Side-chain swaps in a minibinder against a DinB-like protein

The target was a DinB-like domain-containing protein from Flavobacteriales.

Target sequence: MKEVFVLYRKLRERQLKLLNSFTPEELAIIPAGFKNNILWNLAHCVVTQQLYCYGNSGLPTHISAEFTERYRKGTVPDGHIPTQEEINEVKTLLISTVTQLETDYNEGIFQHYNHYVTGIEYELNNIEEAIYFNISHEGVHLGSVLALKCAISQHKRA

Starting binder sequence: SRLERELERAMREVEEAAERGELTLKLLAKLFALFFDVAEHESAPVYFEMREKLLKLFEKIASGSDSSN

Predicted starting complex, target first:
């Protein structure tokens, strides 16, 4: 698992670098053909990790219920431009949640896992499978962020 | 397009390696690098098509891991 966490931290660091490269206005843009924005994709990665790793282990998550309900599967952005406080929350959580996950994993706190079938029919039976799934899931959402970045840069103001 | 063909080939390589229990982090990183190139340089419809194929690949890998002897 040590090498898996090296990959996961690198993925989260790249997500943070991308987050830092956009204005609050750019983070909120939903280009034609997209259902969400850059900020949603990055925050959604945090929520999904916490639910699949901690929630399905019967443990408290390290995010608020409000944050979860804002970015969980099935939500859509409401079009508001995020405040600096909202952006800073996502920046902090991108790093803190992968750091805490590795610490907690190495301390052996994941003793029980509720069987879960994801939206793509992938079955999760233990914490290791949840971690592997989340790395792949976050890679997909990183692609979404890059596609959004491309669409925003091609956007012409009238 | 060339990027689409390269990505599809990488997806087959990952699938085959996973079936043999030989999937490495390096091969997975190669797959995502090509996916990111598609996301950055192709139209949104092409990106959405490749994303769906990638999700189906991960679903297939997960199912195969449950049935290995």
């Amino acid at each position: 698992m040590k090498e898996v966490f090296v990959l996961y931290r690198k993925l989260r660091e790249r997500q943070l670098k991308l987050l830092n490269s956009f204005t609050p206005e750019e983070l909120a843009i939903i280009p034609a053909g997209f259902k969400n924005n850059i900020l949603w994709n990055l925050a959604h990665c945090v929520v999904t990790q916490q639910l699949y790793c901690y929630g399905n282990s019967g443990l408290p998550t390290h995010i608020s219920a409000e944050f979860t309900e804002r970015y969980r599967k099935g939500t859509v952005p409401d079009g508001h431009i995020p405040t600096q406080e909202e952006i800073n929350e996502v920046k902090t959580l991108l790093i803190s949640t992968v750091t805490q996950l590795e610490t907690d994993y190495n301390e052996g706190i994941f003793q029980h896992y509720n069987h879960y079938v994801t939206g793509i029919e992938y079955e999760l039976n233990n914490i290791e499978e949840a971690i592997y799934f989340n790395i792949s899931h976050e890679g997909v959402h990183l692609g979404s962020v890059l596609a959004l970045k491309c669409a925003i840069s091609q956007h012409k103001r009238a | 397009s060339r990027l689409e063909r390269e990505l599809e080939r990488a997806m087959r390589e990952v699938e085959e390696a996973a079936e043999r229990g030989e999937l490495t982090l390096k091969l997975l990183a190669k797959l995502f690098a090509l996916f990111f190139d598609v996301a950055e340089h192709e139209s949104a419809p092409v990106y959405f098509e490749m994303r769906e194929k990638l999700l189906k690949l991960f679903e297939k890998i997960a199912s195969g891991s449950d049935s290995s002897n």

All structures and binding outcomes here were computed, and none was measured.

Step 1. Binder Glu59 to Ala and Asp66 to Ser together ranked higher for predicted binding than the starting design. On helix 3, Glu59 had rested against target Ile120 and Glu121, while Asp66 had sat near the like-charged target Glu123. Neither replacement made a steady contact, so relief of charge repulsion was a plausible cause, though neither swap could be credited alone. This variant became the parent sequence, the basis for further swaps and comparisons.

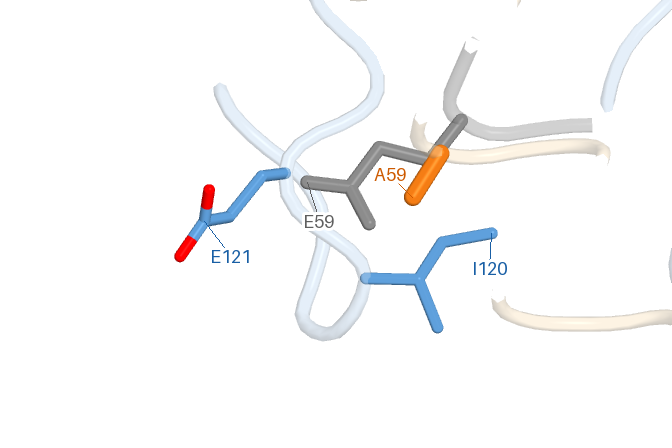
Binder Glu59 to Ala, with the old side chain gray, the new one orange, and target Ile120 and Glu121 blue. Only one of the repeated predictions is pictured each time, with dashes for its possible hydrogen bonds; a bond that most other predictions lack is treated as absent in the text.

Step 2. With Glu40 to Leu and Ala59 to Tyr, the binder was expected to bind less tightly than the parent sequence. Glu40, on helix 2, had only grazed target Leu146, Lys149 and Cys150, and Ala59 had no steady partner. The variant could not be placed reliably, and these sparse contacts did not explain the loss. Both swaps were dropped.

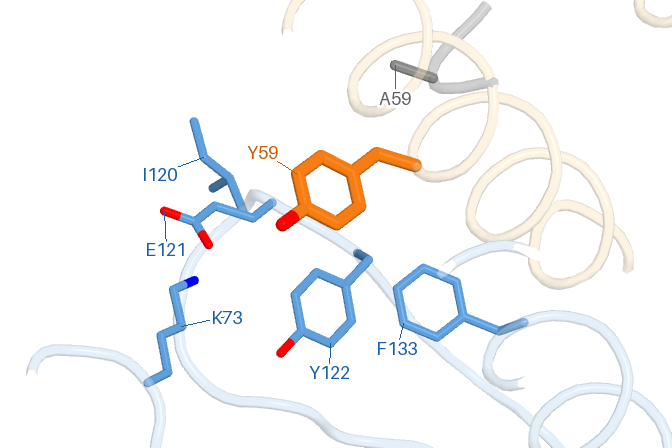
Binder Ala59 to Tyr, near target Ile120, Glu121 and Tyr122.

Step 3. Predicted affinity for the binder's Phe36 to Met variant fell sharply, and the parent sequence stood. The ring had reached from helix 2 to target Arg14, Gly139, Leu142, Gly143 and Leu146. Glycines leave a helix backbone exposed to a flat ring, and flexible methionine, though hydrophobic, probably covered that surface poorly.

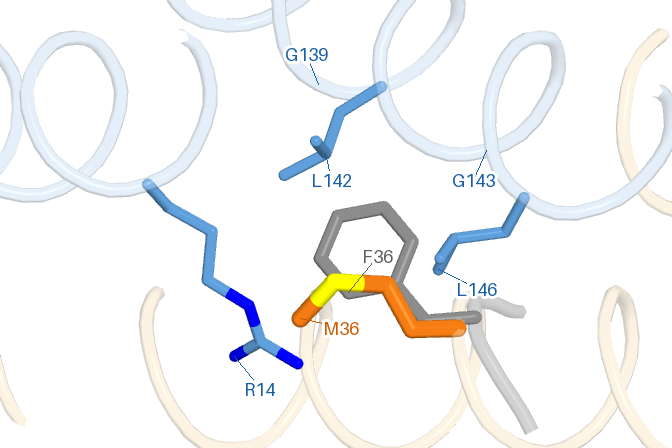
Binder Phe36 to Met, with target Arg14, Gly139, Leu142, Gly143 and Leu146.

Step 4. The binder's Ala39 to Phe variant probably bound far less strongly, according to the prediction, and was discarded. Ala39, on helix 2, had sat directly against target Gly143. So close an approach seemed to leave room for a methyl group but not a ring, and no dependable bound arrangement emerged.

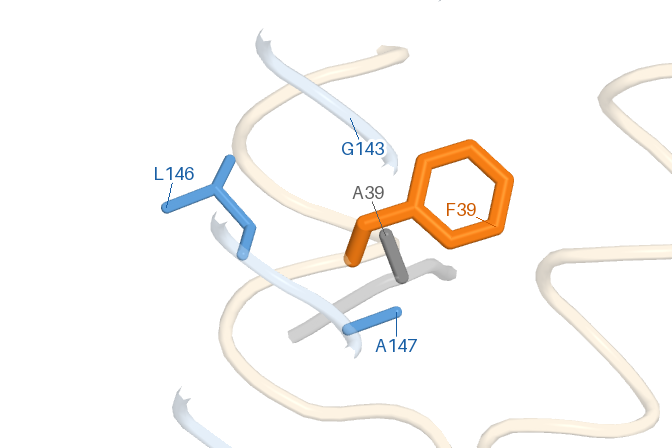
Binder Ala39 to Phe, beside target Gly143, Leu146 and Ala147.

Step 5. The model estimated that binder Leu25 to Ile with Phe36 to Arg greatly diminished binding, so neither was kept. Leu25, on helix 2, had touched target Glu3 and Val4. Arginine would have brought a positive charge to the largely nonpolar patch beside target Arg14. That was a likely penalty, but the new contacts were uncertain and the two effects inseparable.

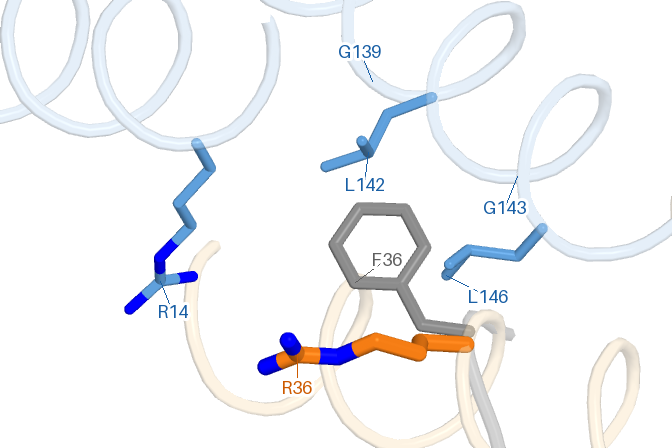
Binder Phe36 to Arg, among target Arg14, Gly139, Leu142, Gly143 and Leu146.

Step 6. For binder Phe36 to Gln, the computed change in binding was a decrease, and phenylalanine stayed. The variant had no well-defined position on the target. A polar amide was presumably a poor substitute for the ring against target Leu142, Leu146 and the neighbouring glycines, although the contacts did not explain why it cost less than methionine.

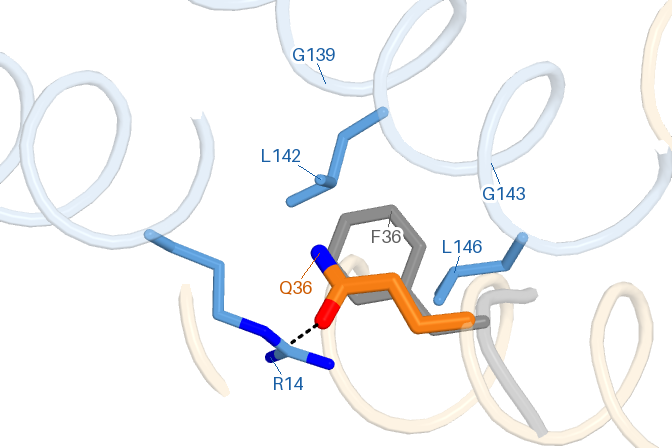
Binder Phe36 to Gln, with target Arg14, Gly139, Leu142, Gly143 and Leu146.

Step 7. Compared with the parent sequence, the binder carrying Leu25 to Glu and Phe58 to Met ranked lower for predicted binding and was set aside. The first swap put an acid where leucine had met target Glu3. The second removed a helix 3 ring from target Ser136 and Val140. Repulsion, lost packing or both could have been responsible.

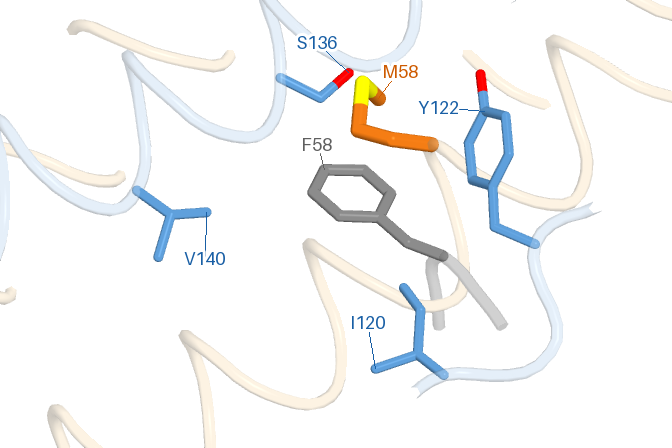
Binder Phe58 to Met, near target Ile120, Tyr122, Ser136 and Val140.

Step 8. With Arg51 to Pro, the binder was expected to bind far less tightly, so arginine was retained. It had lain against target Val140 from within helix 3. Proline lacks the backbone amide hydrogen that a helix needs, so the swap may have distorted the helix as well as removing a contact.

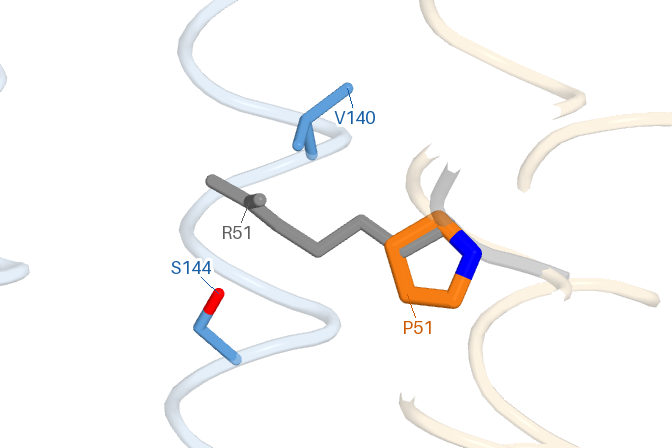
Binder Arg51 to Pro, overlaid on the parent's pose, with target Val140 and Ser144.

Step 9. Predicted affinity for the binder combining Tyr47 to Thr and Arg51 to Thr dropped steeply, leaving the parent sequence unchanged. Tyr47, on helix 3, had covered target Gly143, Ser144 and Ala147 and hydrogen-bonded to Ser144, while Arg51 had met target Val140. Threonine is short and a poor helix former, so the pair may have lost both reach and helical stability.

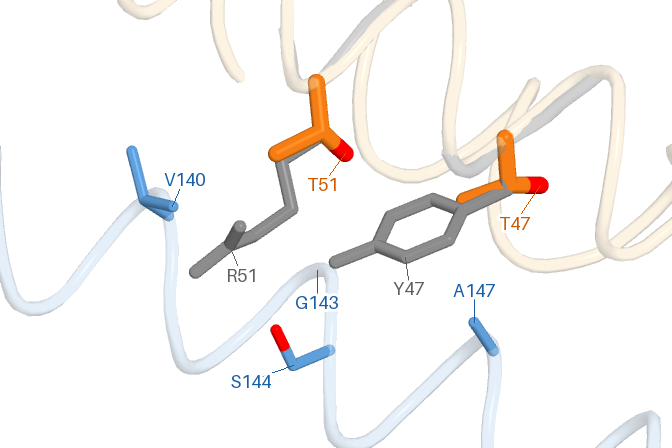
Binder Tyr47 to Thr and Arg51 to Thr, overlaid on the parent's pose, with target Val140, Gly143, Ser144 and Ala147.

Step 10. The binder's Glu40 to Ala variant probably bound less strongly, as modelled, and was not kept. Glutamate's marginal contacts with target Leu146, Lys149 and Cys150 hardly accounted for this. A loose attraction to the lysine was one possibility, which would also fit the loss in step 2.

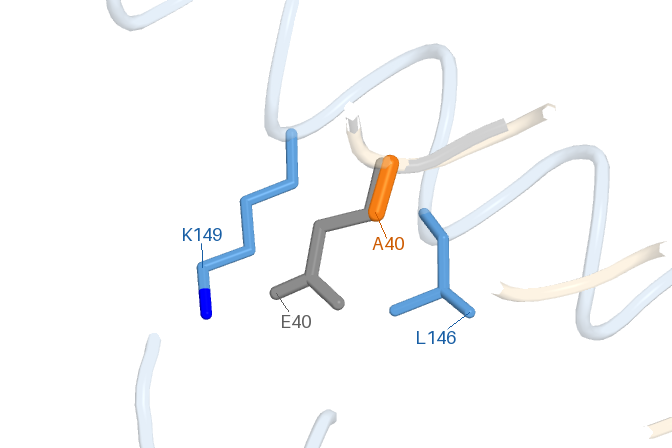
Binder Glu40 to Ala, beside target Leu146 and Lys149.

Step 11. The model estimated that binder Phe32 to Leu with Phe48 to Ser severely weakened binding, and both rings were retained. Phe32, on helix 2, had covered target Ser136, Gly139 and Val140. Phe48, on helix 3, had leaned on the target loop at Gly33 and Phe34. The smaller replacements probably gave up nonpolar contact, though each one's share was unknown.

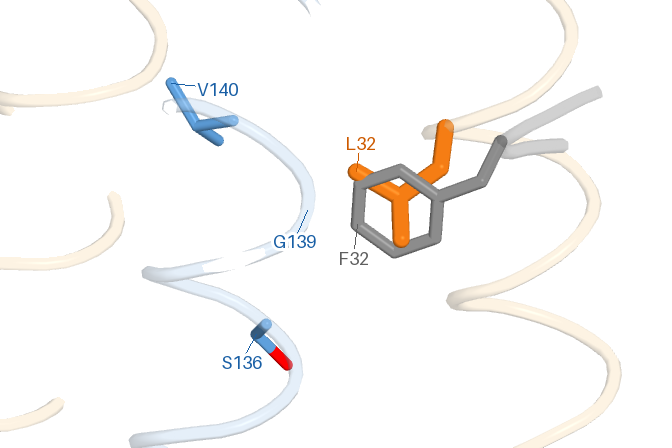
Binder Phe32 to Leu, with target Ser136, Gly139 and Val140.

Step 12. For binder Phe48 to Tyr, the computed effect was a decrease in binding, so the swap was dropped. Tyrosine preserved the ring that had met target Gly33 and Phe34 and added only a hydroxyl. That group may have crowded the loop or been costly to bury, but the complex was too uncertain to tell.

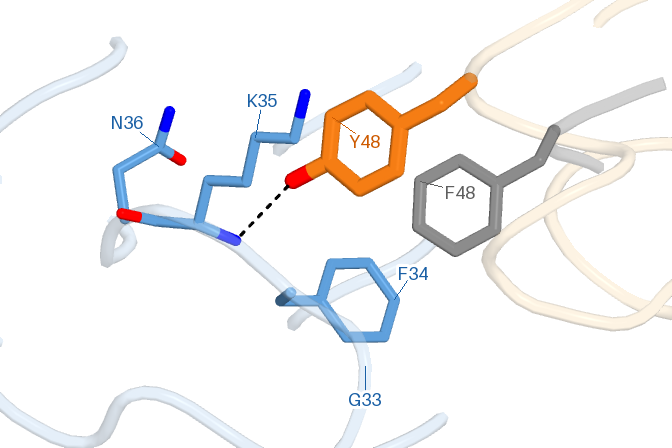
Binder Phe48 to Tyr, near target Gly33, Phe34, Lys35 and Asn36.

Step 13. Set against the parent sequence, the binder's Ala59 to Leu variant ranked lower for predicted binding, and alanine remained. There had been no steady contact to lose, and leucine's could not be established. Alongside the glutamate and tyrosine variants, the result suggested that this position near target Ile120 and Glu121 preferred a small residue.

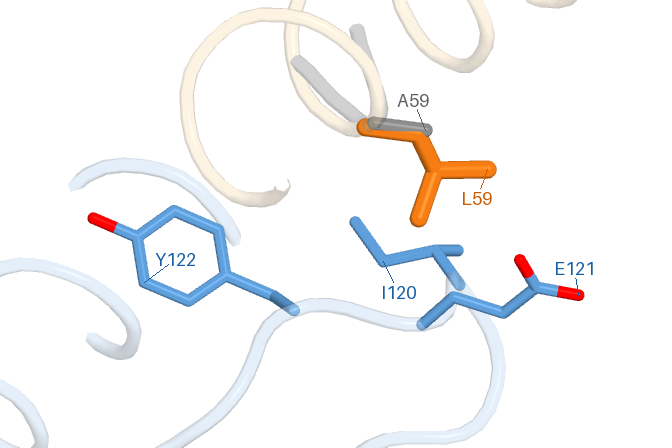
Binder Ala59 to Leu, overlaid on the parent's pose, with target Ile120, Glu121 and Tyr122.

Step 14. With Leu25 to Val, the binder was expected to bind more tightly. Valine kept the contacts with target Glu3 and Val4 and added Leu7. Elsewhere, binder Leu28 gained target Leu7, binder Phe32 gained target Ile135, and binder Phe36 gained target Leu11. The shorter side chain apparently let helix 2 settle more snugly, and the swap entered the parent sequence.

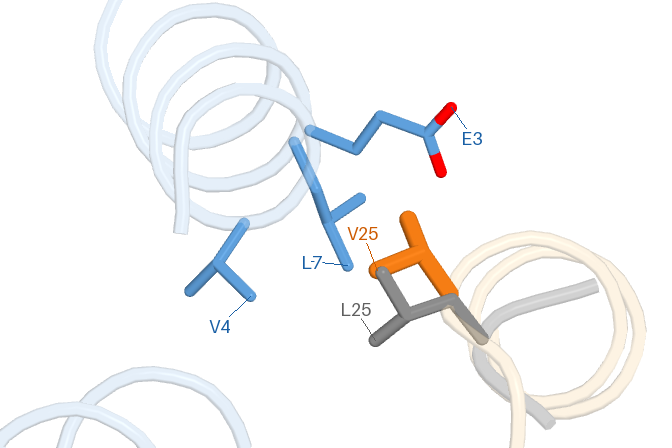
Binder Leu25 to Val, beside target Glu3, Val4 and Leu7.

Step 15. Predicted affinity for the binder's Tyr47 to Phe variant rose greatly. The ring still lay on target Gly143, Ser144 and Ala147, but the hydrogen bonding to Ser144 was gone. A hydroxyl must shed water to enter an interface, and here its bonds may not have repaid that cost. This variant became the parent sequence.

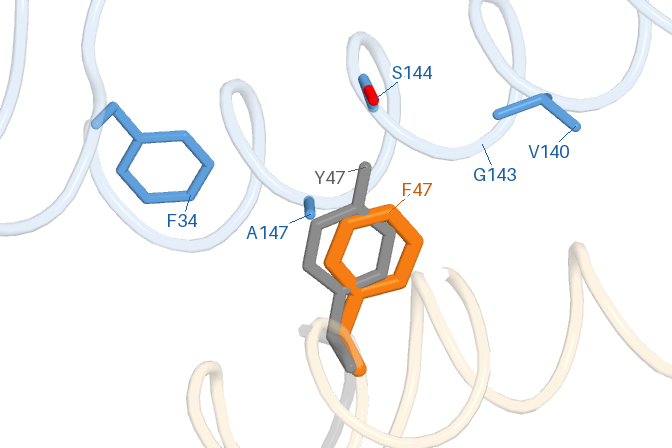
Binder Tyr47 to Phe, among target Phe34, Val140, Gly143, Ser144 and Ala147.

Step 16. The binder's Phe47 to Asn variant probably bound much less strongly, by the model's estimate, and was rejected. No reliable complex emerged. Small, polar asparagine was unlikely to cover target Gly143, Ser144 and Ala147 as the ring had, which again pointed to the value of nonpolar surface here.

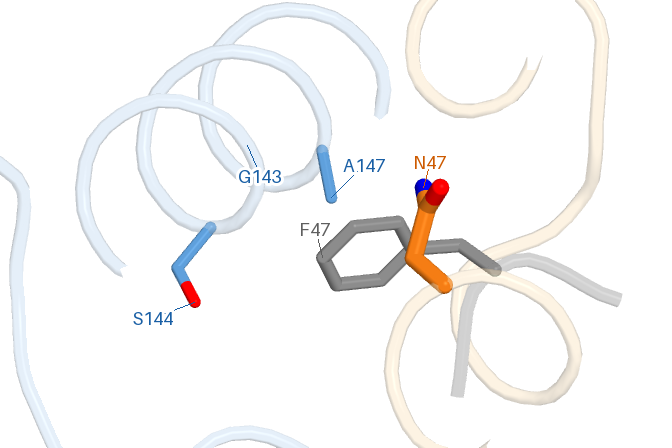
Binder Phe47 to Asn, with target Gly143, Ser144 and Ala147.

Step 17. The model estimated that binder Phe36 to Glu with Phe47 to Tyr sharply reduced binding, and the parent sequence stood. The second swap reversed step 15. The first put a charge where the ring had met target Leu11, Leu142 and Leu146. Any attraction to target Arg14 was apparently insufficient, though glutamate's own effect was not isolated.

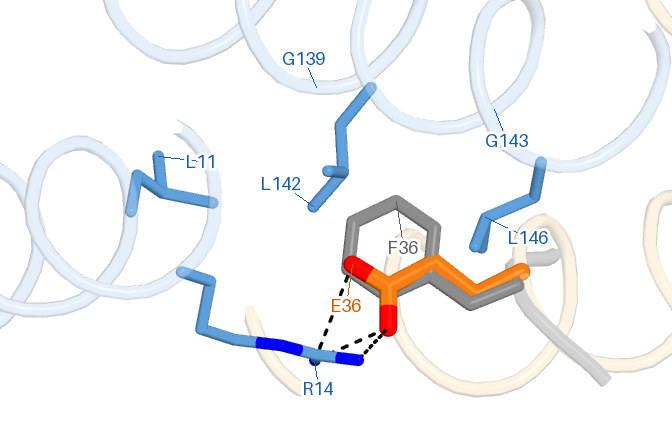
Binder Phe36 to Glu, among target Leu11, Arg14, Gly139, Leu142, Gly143 and Leu146.

Step 18. For binder Ala39 to Asp, the computed change in binding was a large decrease, and alanine was kept. Its methyl group had fitted against target Gly143 and Leu146. Like phenylalanine earlier, aspartate was probably too large for the gap, and it would also have buried a charge.

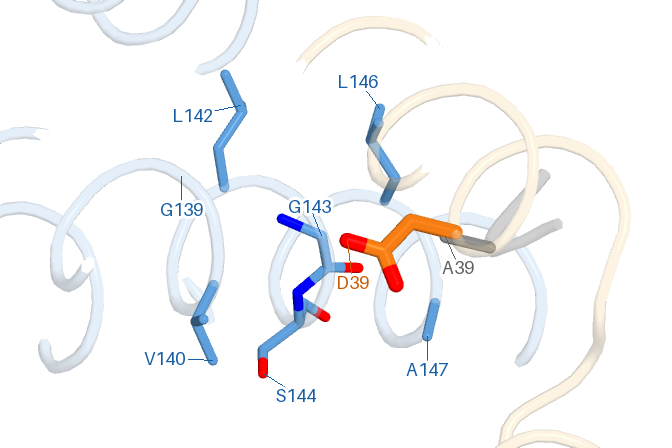
Binder Ala39 to Asp, overlaid on the parent's pose, near target Gly143, Leu146 and Ala147.

The best design carried Leu25 to Val, Tyr47 to Phe, Glu59 to Ala and Asp66 to Ser, and ranked far above the start for predicted binding.

Final binder sequence: SRLERELERAMREVEEAAERGELTVKLLAKLFALFFDVAEHESAPVFFEMREKLLKLFAKIASGSSSSN

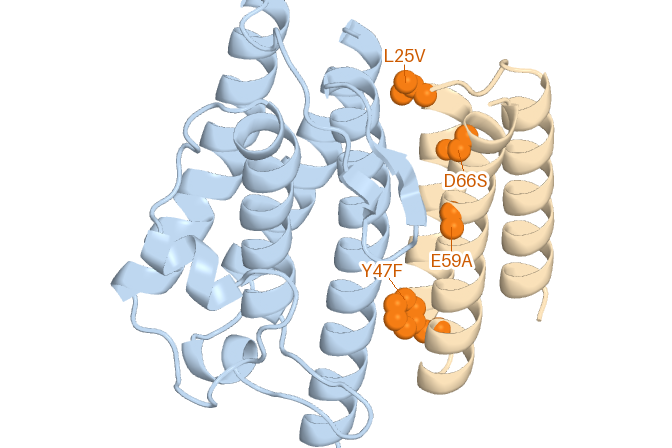
The whole final complex, with the target pale blue, the binder pale orange, and side chains that differ from the start as orange spheres.

The predictions favored a largely nonpolar binder face laid across the target helix from Ile135 to Ala147. Single swaps supported phenylalanine at binder positions 36 and 47, over the surface around target Gly143, and at binder position 48, against the target's Gly33 and Phe34 loop. Binder Phe32 and Phe58 extended that face but were changed only in paired swaps. Binder Leu28, Phe35, Leu54, Leu55 and Ala62 made contacts that were never tested.

Around the binder's rings, the predictions favored valine over leucine at 25, alanine at 39 and 59, glutamate at 40, and an unbroken helix through Arg51. They disfavored bulk or charge at 39, loss of the ring at 36, polar groups at 47 and 48, and the pair of acids at 59 and 66 facing target Glu121 and Glu123.